# Designing a Minibinder Against a DUF7344 Domain-Containing Protein

The target is a DUF7344 domain-containing protein from Halostella.

Target sequence: MANDSGSPTVMCSEESDVSNVLDTTFELLARERRRTVLYCLRASDGQLSLSELADRVAEREAAESAPDDDQQETAISLSQVHLPKLADAGVIEYDRQEQLVEHEGDPFVETFLDWADKIEG

Starting binder sequence: SDEEFERFLNRLPPEVQIGFLSMFIAILMEKLRRVRDPEKRRRIRRNIGRLTGYLRRAIREKEAAQ

Predicted structure:
Amino acid sequence: MANDSGSPTVMCSEESDVSNVLDTTFELLARERRRTVLYCLRASDGQLSLSELADRVAEREAAESAPDDDQQETAISLSQVHLPKLADAGVIEYDRQEQLVEHEGDPFVETFLDWADKIEG
Amino acid sequence: SDEEFERFLNRLPPEVQIGFLSMFIAILMEKLRRVRDPEKRRRIRRNIGRLTGYLRRAIREKEAAQ
């Protein structure tokens, strides 16, 4: 019988299910640029355009190291690589037609980001 | 704070603790490769050491439960 896909338990009933969720989250959030995207979205009070998100990501990365990508290069990387991955995992909503990005607020991801932000600080 | 972080970890199963700790250590190791400020580098190394201690404990607890 098909399961209701709308409300997965936070706590998996099987050890392999927990490991898979952790591995998926780990691979997603291991990339620094993807964490930076999420930090920028969390700091906003709504959705951002791709262009505005790329501005904020580029500014934050420049503050931490010598700037490498300009805004346009950052926007291309986000739209082609990072935003699709985050959206596929349900961490953000990404509307390619409207070029709009919005944070989903997944409790597990939020908990990770709370501690990761403190650790990276 | 360190006390808050330890309380957070202790509420989780050892398998979950291992996942979080491994991720946080990896983040700090990557940051250590780029940071040049000696004081910041010392803080990062101390944090890696502390997290590694928690990781070893969580691994022992997982193995003891099997």
């Amino acid at each position: 019988m098909a399961n209701d896909s709308g409300s997965p338990t936070v706590m998996c009933s099987e050890e392999s299910d927990v490991s898979n969720v952790l591995d998926t989250t780990f691979e997603l959030l291991a990339r620094e640029r993807r964490r930076t995207v999420l930090y920028c979205l969390r700091a906003s009070d709504g959705q951002l355009s791709l262009s505005e998100l790329a501005d904020r990501v580029a500014e934050r990365e420049a503050a931490e190291s010598a700037p490498d990508d300009d805004q346009q290069e950052t926007a291309i990387s986000l739209s082609q690589v990072h935003l699709p991955k985050l959206a596929d995992a349900g961490v953000i909503e990404y509307d390619r037609q409207e070029q709009l990005v919005e944070h989903e607020g997944d409790p597990f991801v939020e908990t990770f980001l709370d501690w990761a932000d403190k650790i990276e600080g | 704070s360190d006390e808050e972080f330890e309380r957070f970890l202790n509420r989780l199963p050892p398998e979950v603790q291992i996942g979080f700790l491994s991720m946080f250590i990896a983040i700090l190791m990557e940051k250590l490769r780029r940071v040049r400020d000696p004081e910041k580098r010392r803080r990062i190394r101390r944090n890696i050491g502390r997290l590694t201690g928690y990781l070893r404990r969580a691994i022992r607890e997982k193995e003891a439960a099997q």

Every structure and outcome here comes from computational prediction and assessment of the binding interface, not from measurement.

## 1. Met23→Arg

Met23, in the binder's second helix, rests against the target's Phe26 and Phe112. With arginine here, the mutant is a much poorer predicted binder than the reference (the best design so far, at present the starting one).

Arg23 forms a salt bridge with target Asp23 and keeps Phe26, but loses Phe112. The binder shifts, gaining some hydrophobic contacts while its Ile27 leaves target Arg35 and Glu120. The ion pair probably cannot repay the cost of placing a charge among aromatic rings.

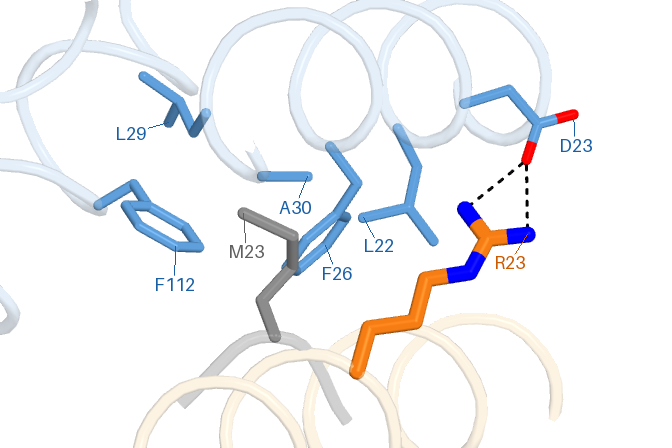
Met23→Arg near target Asp23, Phe26 and Phe112, with the old side chain in gray, the new one in orange and target residues in blue. Each close-up shows one of several predicted models, with close polar atoms joined by dashes; only those that persist from model to model count as bonds in the text.

## 2. Glu15→Arg

The binder's Glu15, in helix 2, lies against a like charge, the target's own Glu15. Swapping it for arginine leaves predicted binding about the same, and the reference stands.

Arg15 only grazes target Leu22. The apparent repulsion is gone, so it probably costs little in the first place.

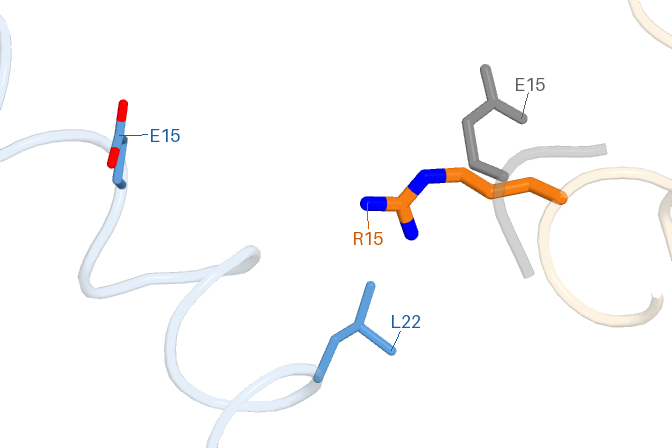
Binder Glu15→Arg with target Glu15 and Leu22.

## 3. Phe5→Tyr

Phe5, in binder helix 1, leans on target Trp115, and tyrosine adds a hydroxyl to its ring. The swap is expected to reduce affinity.

Tyr5 reaches target Asp114 and Lys118 as well as Trp115, but the binder moves. Its Phe8 loses Trp115, and its Phe20 trades target Phe108 for Trp115. Accommodating the hydroxyl may disturb the neighboring aromatic packing.

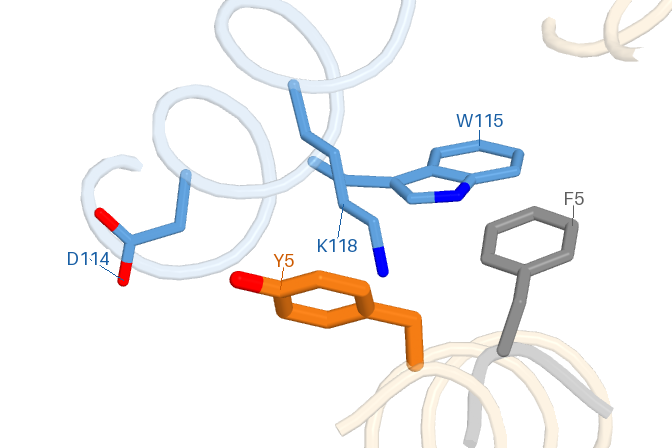
Phe5→Tyr beside target Asp114, Trp115 and Lys118.

## 4. Ile27→Thr

Ile27, in binder helix 2, contacts target Arg35, Phe112 and Glu120. The threonine mutant underperforms in silico.

Thr27 merely brushes target Ala30 and Arg35. The binder repositions, with its Lys31 gaining a salt bridge to target Glu120 and its Phe20 losing target Phe108. Threonine is branched like isoleucine, but is probably too small and polar to fill this space.

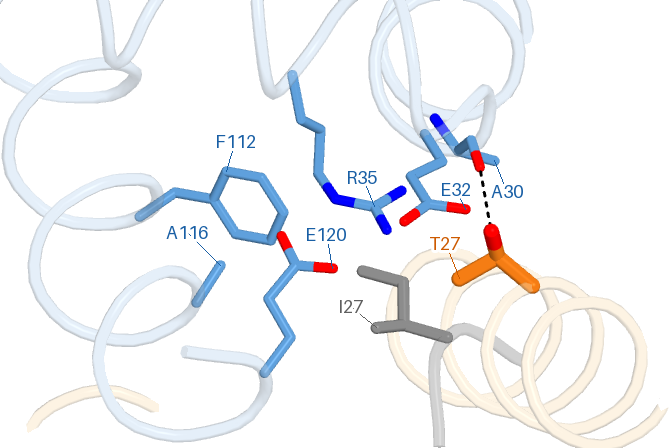
Ile27→Thr among target Ala30, Arg35, Phe112 and Glu120.

## 5. Glu4→Lys

Glu4, in binder helix 1, makes only glancing contact with target Trp115. Reversing its charge with lysine gives a far poorer predicted binder.

The prediction cannot place this mutant reliably on the target, so there are no trustworthy contacts to interpret. The added positive charge may be unfavorable, but the cause is uncertain.

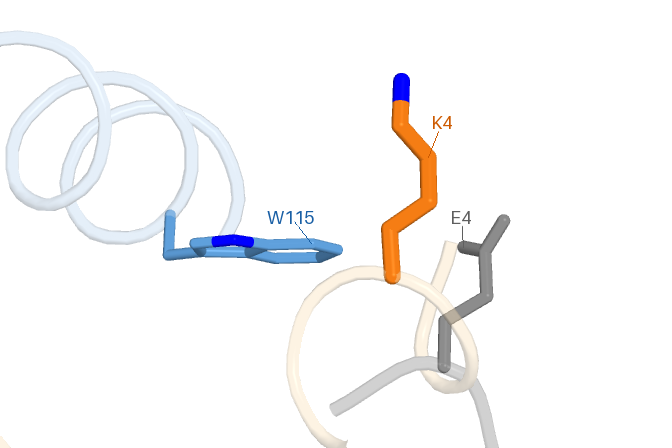
Glu4→Lys with target Trp115.

## 6. Leu51→Phe

Leu51, in binder helix 3, has no consistent contact with the target. Phenylalanine here is predicted to strengthen binding greatly, and this mutant becomes the reference.

Phe51 settles against target Ile119, which binder Phe24 and Leu28 already touch in the starting design. The larger ring probably spans a gap that leucine cannot, bringing helix 3 into the hydrophobic interface.

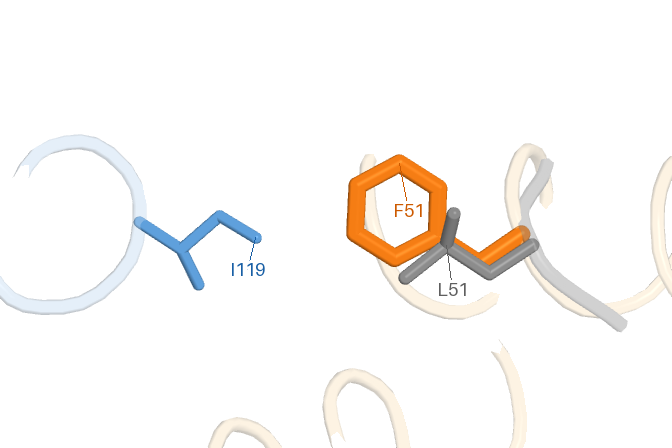
Leu51→Phe next to target Ile119.

## 7. Met23→Leu

In the new reference, binder Met23 nestles among target Phe26, Leu29, Ala30 and Phe112. A swap to leucine is expected to reduce affinity.

Leu23 loses Phe26 while keeping the others. Taken with the arginine mutant, this suggests that the site needs both nonpolar character and the reach of methionine's flexible, unbranched chain.

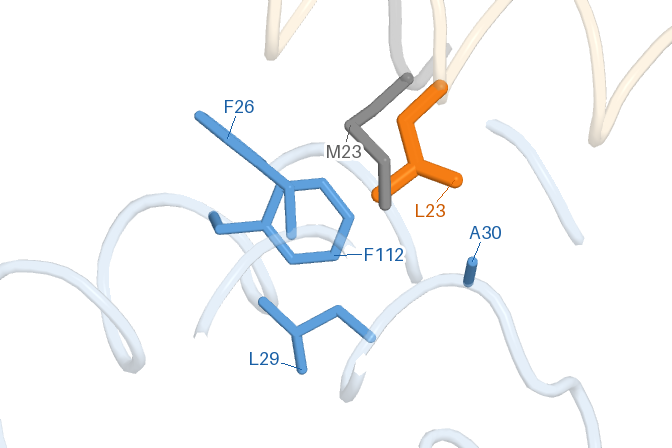
Met23→Leu among target Phe26, Leu29, Ala30 and Phe112.

## 8. Phe5→Tyr

Binder Phe5, still against target Trp115, is now swapped for tyrosine with Phe51 present. The mutant underperforms the reference in silico by a wide margin.

Tyr5 keeps Trp115, so the contacts do not explain the drop. Tyrosine fares poorly in both backgrounds, perhaps because its hydroxyl is costly to shield from water.

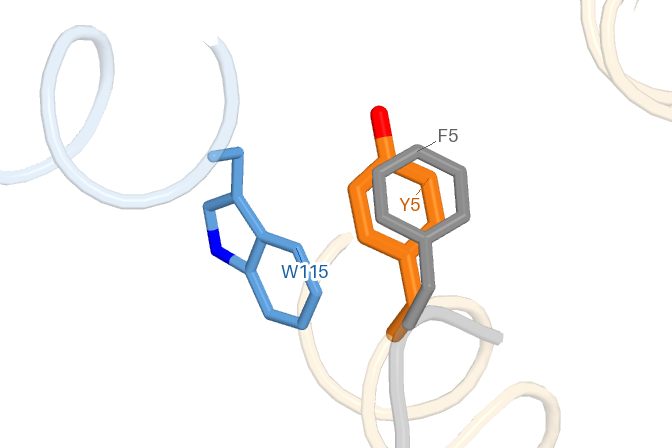
Phe5→Tyr beside target Trp115.

## 9. Phe20→Met

Phe20, in binder helix 2, sits against target Phe26, Phe108, Thr111 and Phe112. Methionine in its place is predicted to weaken binding.

Met20 holds Phe26 and Phe112 but gives up Phe108 and Thr111. A slender chain apparently cannot cover this largely aromatic patch as a broad ring does.

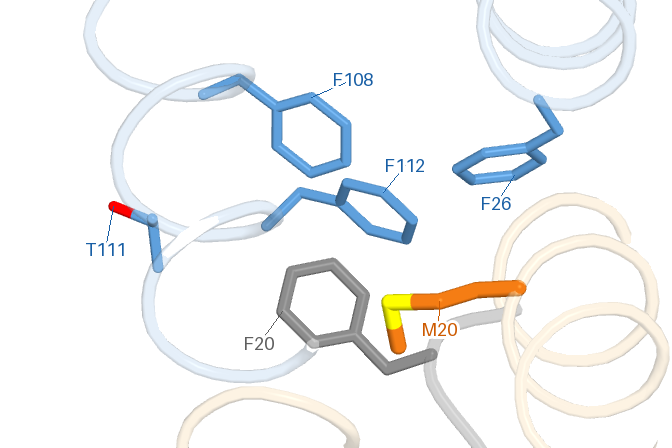
Phe20→Met with target Phe26, Phe108, Thr111 and Phe112.

## 10. Lys31→Gly

Lys31, in binder helix 2, lies along target Glu120 and hydrogen-bonds to its backbone. The glycine mutant is a much poorer predicted binder.

Gly31 makes no lasting contact with the target. Losing the side chain removes both interactions, and glycine's flexibility may also loosen the helix that carries much of the interface.

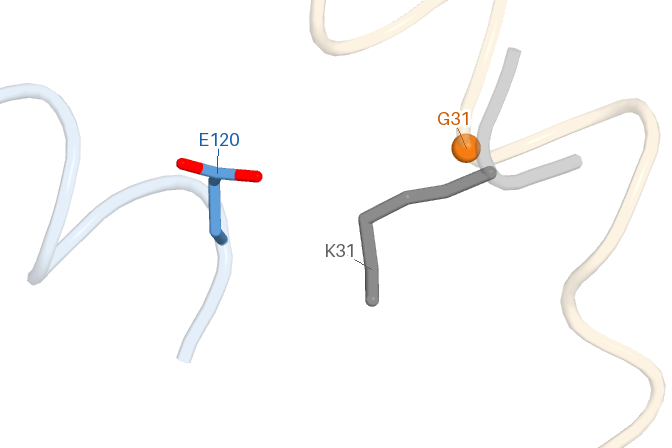
Lys31→Gly near target Glu120.

## 11. Phe51→Met

Binder Phe51 touches target Ile119 from helix 3. With methionine there instead, the design underperforms in silico.

Met51 still reaches Ile119, so contact alone seems insufficient. A rigid, flat ring probably offers a broader surface and loses less freedom on binding.

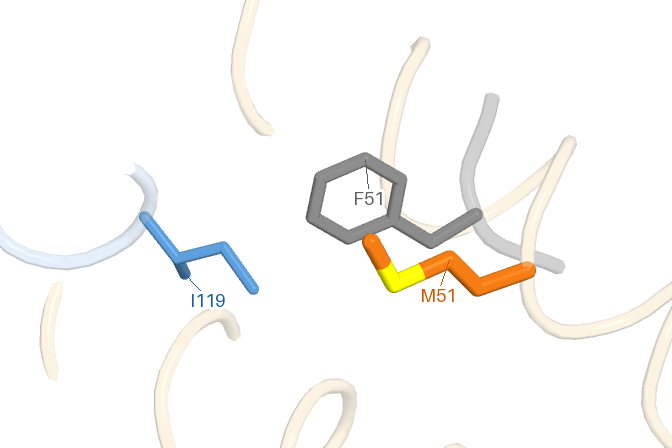
Phe51→Met next to target Ile119.

## 12. Ile44→Met

Ile44, in binder helix 3, has no persistent partner on the target. The methionine mutant is a better predicted binder and becomes the reference, carrying Phe51 with it.

Met44 only skims target Ile119 and Glu120. Elsewhere, binder Lys31 exchanges its backbone hydrogen bond for salt bridges with target Glu32 and Glu120, and binder Arg43 hydrogen-bonds to the backbone of target Gly121. The benefit may be indirect, with altered packing helping these polar groups to meet.

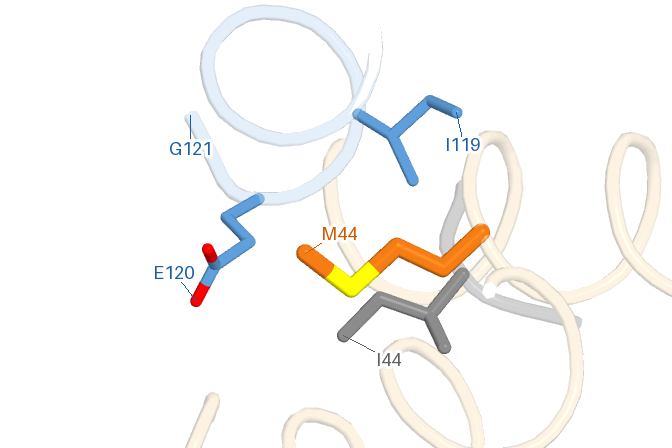
Ile44→Met near target Ile119, Glu120 and Gly121.

## 13. Ser22→Glu

Ser22 lies in binder helix 2 but does not steadily engage the target. Glutamate leaves expected affinity essentially unchanged and is not kept.

Glu22 finds no partner either, which suggests that this position faces away from the interface.

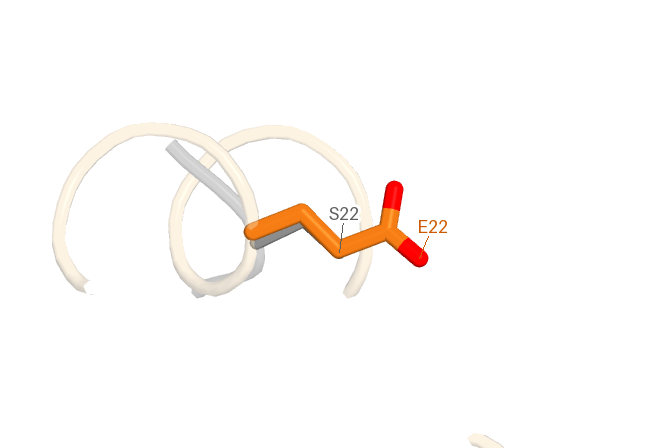
Ser22→Glu, with no target residue near enough to be drawn.

## 14. Arg34→Lys

Arg34, in binder helix 2, forms a salt bridge with target Glu32. The lysine mutant roughly matches the reference in silico, so arginine stays.

Lys34 preserves the bridge, while binder Glu30 comes near the like-charged target Glu32 and binder Lys31 touches target Glu64. Either positive side chain appears to serve.

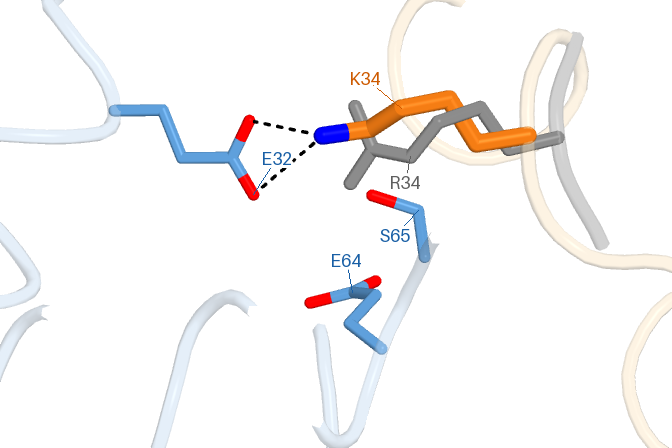
Arg34→Lys with target Glu32, Glu64 and Ser65.

## 15. Glu4→Ile

Binder Glu4, at the fringe of target Trp115, is swapped for nonpolar isoleucine. Predicted binding holds about level, and the reference is unchanged.

Ile4 makes fuller contact with Trp115, showing that an added contact need not help. Since the negative charge is dispensable here, the earlier lysine result may reflect the arrival of lysine more than the loss of glutamate.

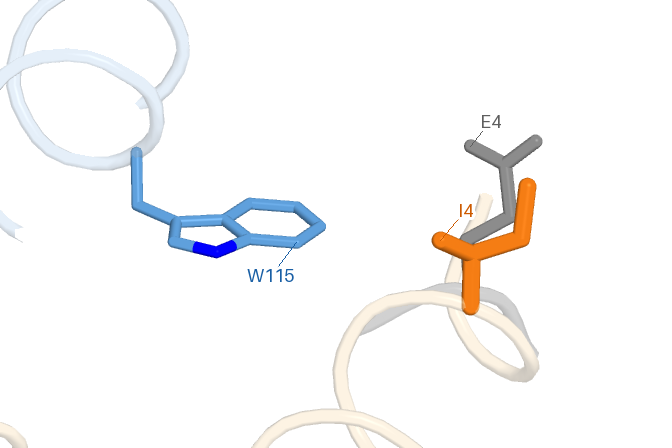
Glu4→Ile beside target Trp115.

## 16. Phe51→Tyr

Binder Phe51, resting on target Ile119, gains a hydroxyl by becoming tyrosine. The mutant is a comparable predicted binder, and phenylalanine is retained.

Tyr51 maintains the contact with Ile119. Set against leucine and methionine, this points to the aromatic ring as the useful feature. Unlike position 5, this site seems to accommodate a hydroxyl.

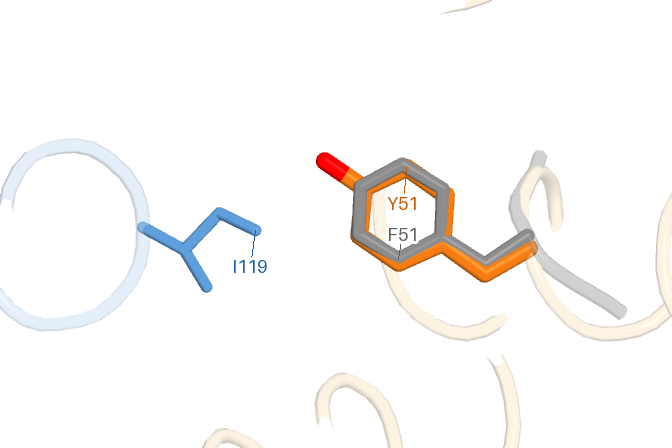
Phe51→Tyr next to target Ile119.

## 17. Phe8→Leu

Phe8, in binder helix 1, covers target Thr111 and Trp115. Replacing it with leucine is predicted to weaken binding.

Leu8 keeps Trp115 but loses Thr111, and a new contact between binder Val16 and target Phe108 does not compensate. Leucine is probably too small to span these successive turns of the target helix.

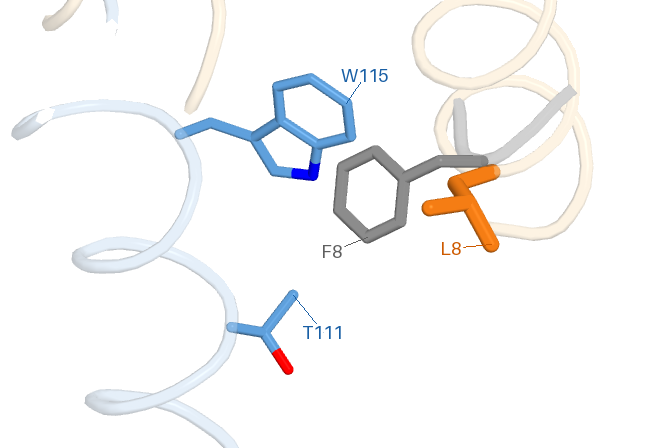
Phe8→Leu with target Thr111 and Trp115.

## The final design

The best design carries Leu51→Phe and Ile44→Met. It is a far better predicted binder than the starting design, and its interface is modelled with confidence.

Final binder sequence: SDEEFERFLNRLPPEVQIGFLSMFIAILMEKLRRVRDPEKRRRMRRNIGRFTGYLRRAIREKEAAQ

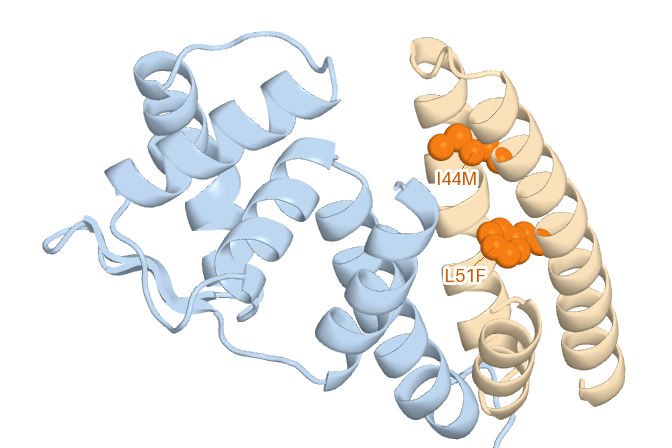
The final complex, with the target in pale blue, the binder in pale orange and the side chains that differ from the start as orange spheres.

## What this target wants from a binder

The predictions favor large hydrophobic side chains over the target's Phe26, Phe108, Phe112, Trp115 and Ile119. On the binder, that means phenylalanine at 5, 8 and 20, methionine at 23, isoleucine at 27 and an aromatic ring at 51. Binder Phe24 and Leu28 also cover this surface, though neither is varied here. Methionine is favored at 44, possibly for its effect on nearby contacts.

Beside this patch, the predictions favor positive charges. Binder Lys31 pairs with target Glu32, Glu64 and Glu120, arginine or lysine at binder position 34 pairs with target Glu32, and binder Arg43 reaches the backbone of target Gly121. Binder positions 15 and 22 tolerate the swaps tried.

The predictions disfavor smaller side chains at binder positions 8, 20, 27 and 51, arginine or leucine at 23, tyrosine at 5 and glycine at 31. They also disfavor lysine at 4, for reasons that remain unclear.